An asparagine on a loop of translation initiation factor IF-1 marked this binding site, beside a hydrophobic patch and an acidic stretch near the N-terminus.

The target sequence was: MARDDVIEVDGKVIEALPNATFKVELDNKHVVLCRISGKMRMHYIRIALGDRVKLELTPYSLDKGRITFRYK

The starting binder, a nanobody, was: QVQLVETGGGLVQPGGSLRLSCTASGFTFSLKFMTWYRQAPGKQRELVAVIMKGGGRTNYTDSVRGRFTISRDNTKNMVYLQMNSLKPEDTAVYYCNVEFTASWGQGTQVTVSS

Numbering ran sequentially along each chain, not by an antibody scheme. All structures were predicted, and every binding outcome was computed from their interfaces rather than measured.

At the start, the target's Asn28 hydrogen-bonded to the binder's Tyr37, Asn97 and Phe100 backbone, while CDR2 lay against target Asp5, Ile7 and Pro59.

Round one changed the binder's phenylalanine 33 to arginine and phenylalanine 100 to threonine. Phe33 in CDR1 had touched target Ile7, and Phe100 in CDR3 had nestled among target Val9, Leu26, Asn28, His30, Leu57 and Leu62. Predicted affinity fell sharply. No reliable complex emerged, probably because polar side chains suited this largely hydrophobic surface poorly.

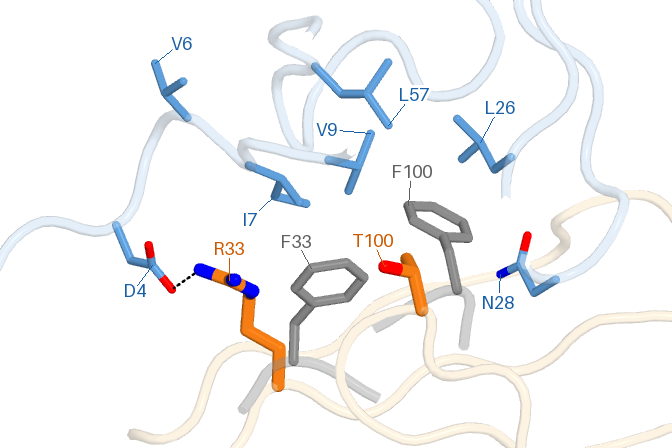
Phenylalanine 100 to threonine and phenylalanine 33 to arginine, with old side chains gray, new ones orange, and target residues including Ile7, Val9 and Leu26 blue. Here and below, any dashes link polar atoms that lie close in one sampled model; a bond that most other predictions lack is treated as absent in the text.

Round two changed phenylalanine 33 to methionine and asparagine 59 to phenylalanine. Phe33 had rested on target Ile7, while Asn59 in CDR2 had hydrogen-bonded to the backbone of target Pro59 and Tyr60. The variant was a better predicted binder and became the working design. In a shifted pose, Met33 still met Ile7, Phe59 covered Ile7 and Pro59, and the binder's Val50 and Phe100 also reached Ile7. Burying that isoleucine may have outweighed the lost hydrogen bonds, though neither mutation was tested alone.

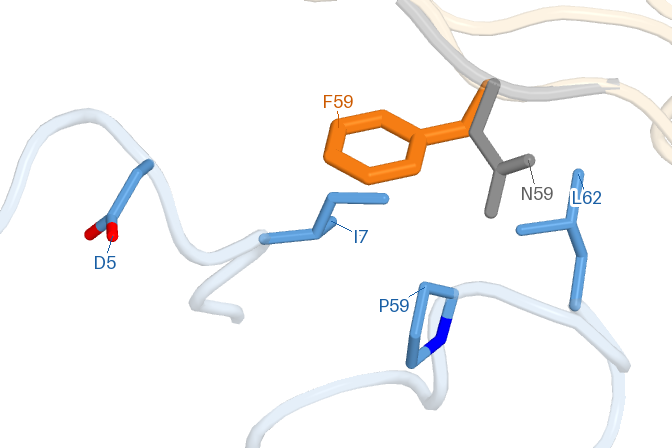
Asparagine 59 to phenylalanine near target Ile7 and Pro59, with the old binder overlaid on the new pose.

Round three changed glycine 56 to valine in CDR2 and glutamate 99 to aspartate in CDR3, where neither residue had consistently touched the target. Predicted affinity rose, and both mutations joined the working design. The new residues made no lasting contact either, leaving the gain unexplained.

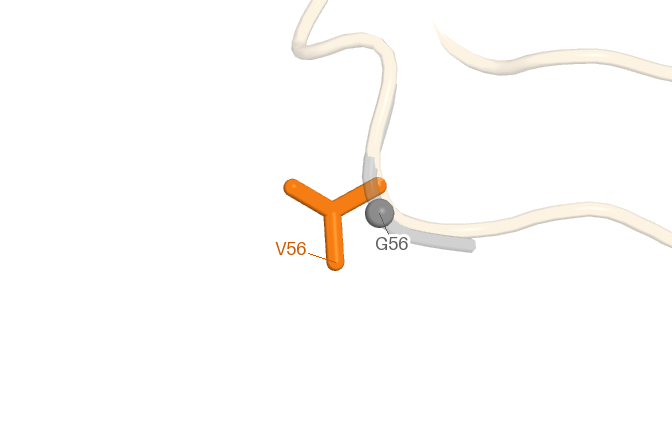
Glycine 56 to valine, with no target residue near enough to draw.

In round four, CDR3 took asparagine 97 to leucine and threonine 101 to serine. Asn97 had hydrogen-bonded to target Asn28, and Thr101 had grazed Asp27 and Asn28. The pair was predicted to weaken binding and was dropped. Both new residues only brushed Asn28; leucine's inability to form a side-chain hydrogen bond plausibly contributed.

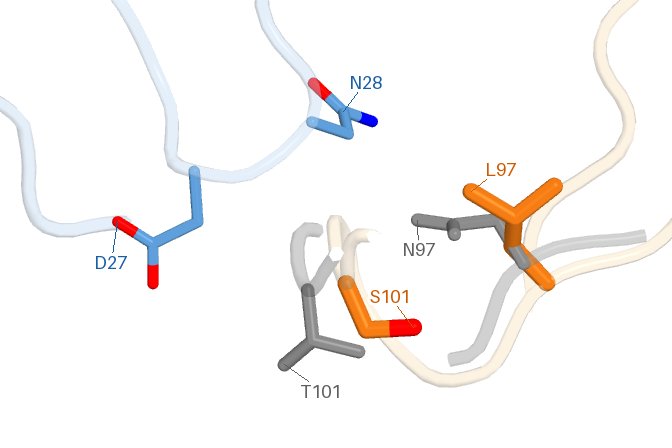
Asparagine 97 to leucine and threonine 101 to serine beside target Asp27 and Asn28.

Round five changed phenylalanine 100 to tyrosine and threonine 101 to lysine. Phe100 had sat against target Ile7, Val9, Leu26 and Leu57, with Thr101 at the interface's edge. This was a far poorer predicted binder, so the working design stood. Tyr100 kept the backbone bond to target Asn28 but lost Ile7, and the binder's Tyr37 lost its hydrogen bond to target His30. The added hydroxyl may have been costly to bury, although Lys101, still peripheral, could have contributed.

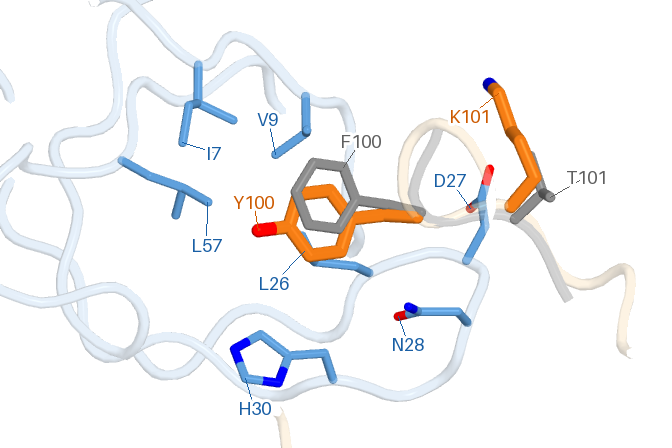
Phenylalanine 100 to tyrosine and threonine 101 to lysine near target Val9, Leu26 and Asn28.

Round six changed asparagine 97 to threonine and phenylalanine 100 to aspartate, replacing residues that had held target Asn28 and the hydrophobic patch. Predicted affinity fell steeply, and neither mutation was kept. The binder could not be placed with confidence, perhaps because a carboxylate is unfavorable among nonpolar side chains.

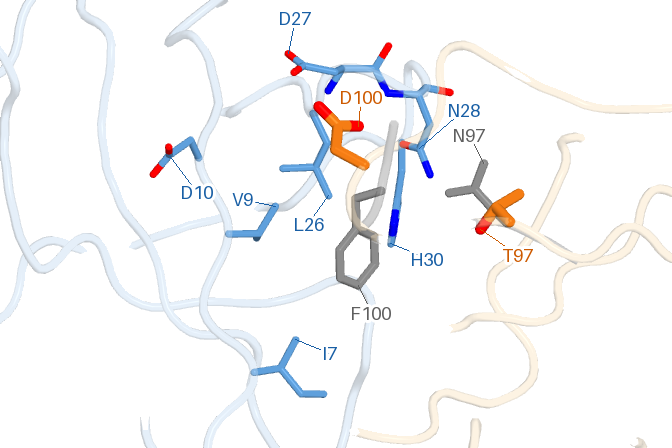
Phenylalanine 100 to aspartate and asparagine 97 to threonine, overlaid on the earlier pose near target Val9, Leu26 and Asn28.

Round seven altered the same partners of Asn28 and the patch, with asparagine 97 to histidine and phenylalanine 100 to leucine. Binding was predicted to weaken greatly, and the variant was discarded. Its pose was uncertain, hinting that hydrophobicity at position 100 was not enough, unless His97 was responsible.

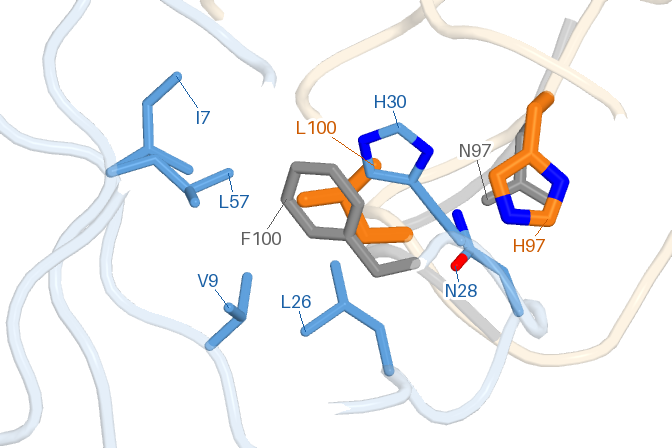
Phenylalanine 100 to leucine and asparagine 97 to histidine near target Val9, Asn28 and His30.

Round eight paired phenylalanine 59 to valine with phenylalanine 100 to leucine. One ring had covered target Ile7 and Pro59, the other the patch around Val9. The result, a much poorer predicted binder, was set aside. No dependable pose formed, possibly because the smaller side chains left both surfaces underfilled.

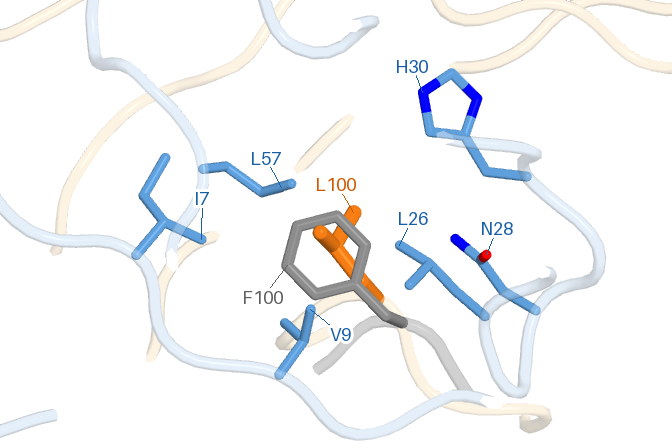
Phenylalanine 100 to leucine among target Ile7, Val9, Leu26 and Leu57.

Round nine changed glycine 54 to valine and arginine 57 to glycine in CDR2. Gly54 had skimmed target Asp4, and Arg57 had lain against Asp4 and Asp5. Predicted affinity fell far below that of the working design, which remained. Neither new residue held a contact, and the binder's Met52 lost Asp4. Removing a positive charge beside the aspartates may have mattered, as might altered loop flexibility.

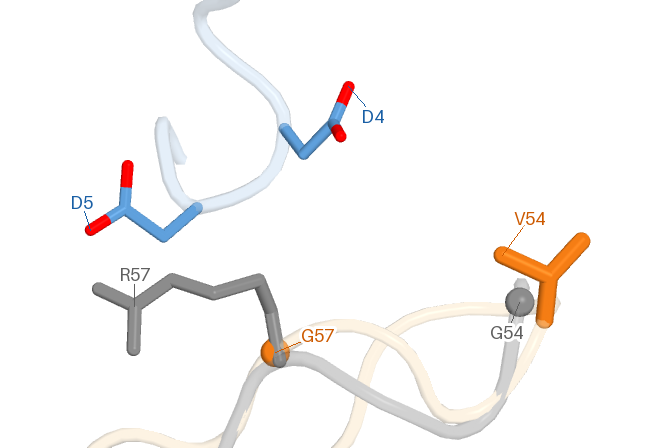
Arginine 57 to glycine and glycine 54 to valine near target Asp4 and Asp5.

Round ten changed methionine 33 to phenylalanine and phenylalanine 59 to asparagine, restoring the starting residues. Met33 by then only grazed target Ile7 and Glu8, while Phe59 covered Ile7 and Pro59. The reversal was predicted to weaken binding severely and was rejected. Phe33 met target Ile7 and Val9, and Asn59 bonded to the Pro59 backbone, but the binder's Val50 lost Ile7 and its Tyr37 lost His30. The Met33 and Phe59 pair apparently seated the wider interface better.

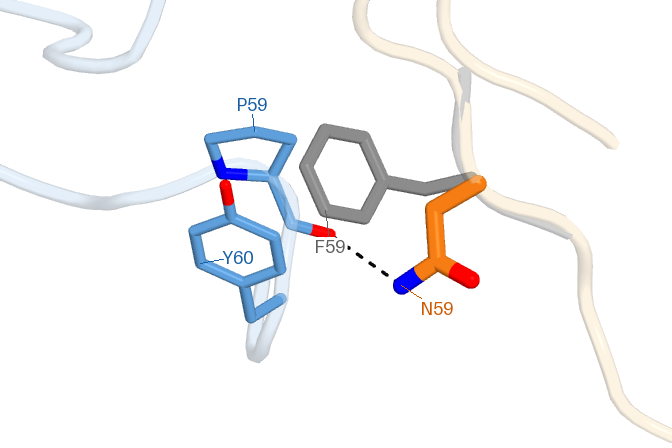
Phenylalanine 59 to asparagine near target Pro59 and Tyr60, with the old binder overlaid on the new pose.

Round eleven combined phenylalanine 59 to isoleucine with alanine 102 to asparagine. Phe59 had rested on target Ile7 and Pro59, and Ala102 in CDR3 had brushed Asp27 and Asn28. A large fall in predicted affinity ruled the pair out. Ile59 kept both contacts and added target Leu62, while Asn102 stayed marginal. The binder's Tyr37 lost its bond to His30, but the contacts hardly explained so large a drop.

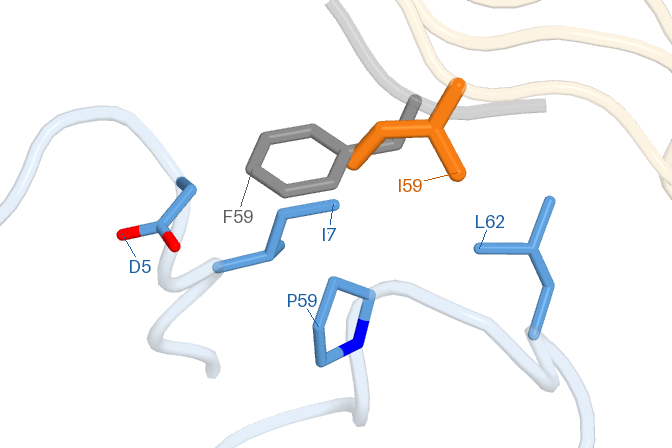
Phenylalanine 59 to isoleucine beside target Ile7, Pro59 and Leu62.

Round twelve changed phenylalanine 59 to valine and phenylalanine 100 to serine, replacing both rings that had met target Ile7. The variant was a far poorer predicted binder and went no further. It lacked a credible pose; serine was probably too small and polar for the patch, though Val59 may have shared the blame.

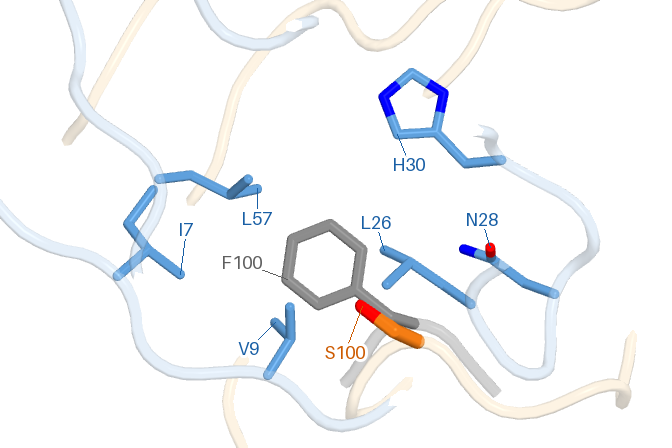
Phenylalanine 100 to serine near target Val9, Leu26 and Leu57.

Round thirteen brought glycine 54 to histidine and phenylalanine 100 to arginine. Gly54 had just reached target Asp4, and Phe100 had covered the hydrophobic patch. Predicted affinity fell heavily, leaving the working design unchanged. No trustworthy complex appeared, consistent with the cost of burying a charge.

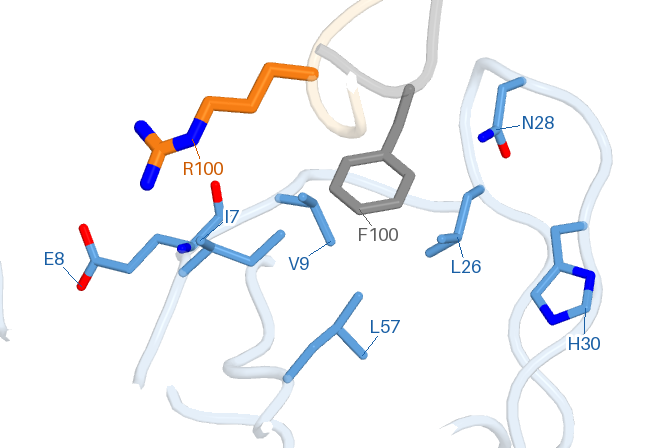
Phenylalanine 100 to arginine near target Ile7, Val9 and Leu26.

Round fourteen changed arginine 57 to isoleucine and phenylalanine 100 to isoleucine, where the old residues had touched the target's aspartates and patch, respectively. These mutations were predicted to weaken binding greatly and were dropped. The pose was unresolved, and branched isoleucine may have been a poor substitute for a flat ring.

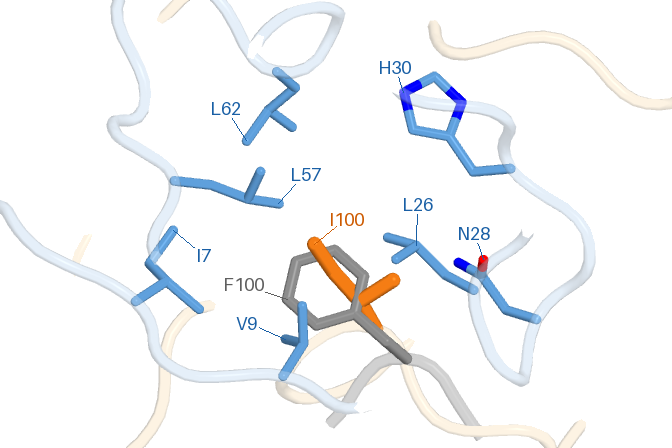
Phenylalanine 100 to isoleucine among target Val9, Leu26 and Leu57.

In round fifteen, arginine 57 to valine accompanied phenylalanine 59 to glycine. Arg57 had contacted target Asp4 and Asp5, and Phe59 target Ile7 and Pro59. This poorer predicted binder was not retained. Val57 touched both aspartates plus target Pro59 and Tyr60, while Gly59 made little contact. The binder's Val50 and Met52 also reached Pro59, perhaps partly compensating for the missing ring.

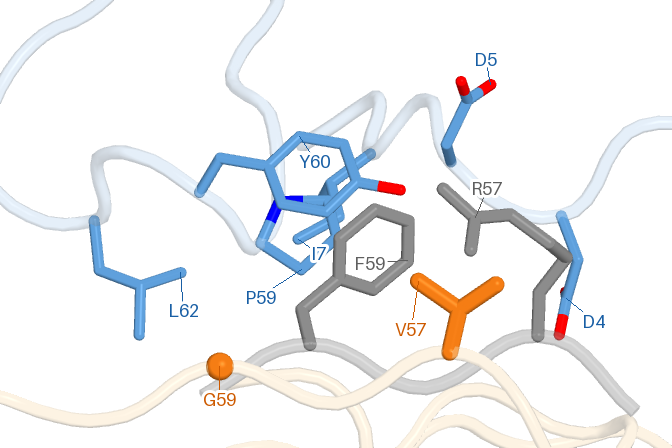
Arginine 57 to valine and phenylalanine 59 to glycine near target Asp4, Asp5, Pro59 and Tyr60.

Round sixteen changed phenylalanine 100 to arginine and alanine 102 to lysine. Phe100 had occupied the patch, and Ala102 had skimmed target Asp27 and Asn28. Predicted affinity fell sharply, and neither was adopted. No reliable pose emerged, again suggesting that the patch disfavored charge.

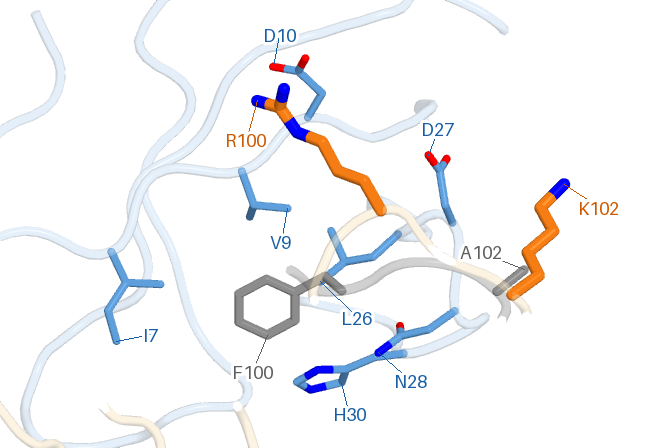
Phenylalanine 100 to arginine and alanine 102 to lysine, overlaid on the earlier pose near target Val9, Asp27 and Asn28.

The best design was therefore that of round three, carrying Met33, Val56, Phe59 and Asp99. It was a far better predicted binder than the start, with a moderately confident modelled interface.

Its sequence was: QVQLVETGGGLVQPGGSLRLSCTASGFTFSLKMMTWYRQAPGKQRELVAVIMKGGVRTFYTDSVRGRFTISRDNTKNMVYLQMNSLKPEDTAVYYCNVDFTASWGQGTQVTVSS

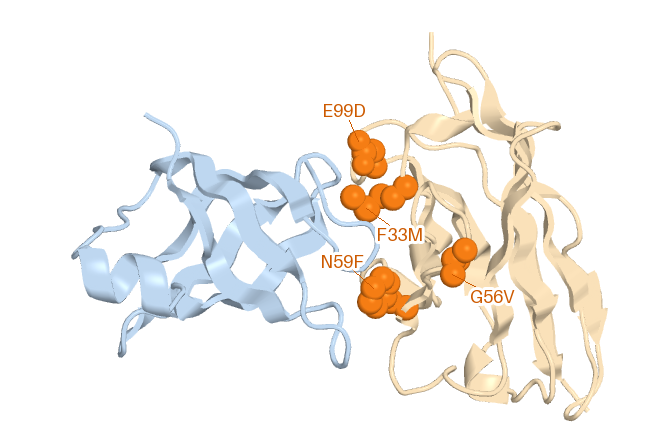
The whole final complex, with the target pale blue, the binder pale orange and side chains differing from the start as orange spheres.

Against this target, the predictions favored phenylalanine at binder position 100, over target Ile7, Val9, Leu26 and Leu57, and at position 59, over Ile7 and Pro59, together with methionine at 33. They also favored hydrogen-bonding side chains, Tyr37 and Asn97, facing the target's Asn28 and His30 region, and Arg57 beside its Asp4 and Asp5. Since mutations always came in pairs, each preference remained an inference. The changes to avoid were charged, polar or aliphatic replacements for Phe100, even tyrosine, along with loss of the ring at 59 or of the polar partners for the target's loops.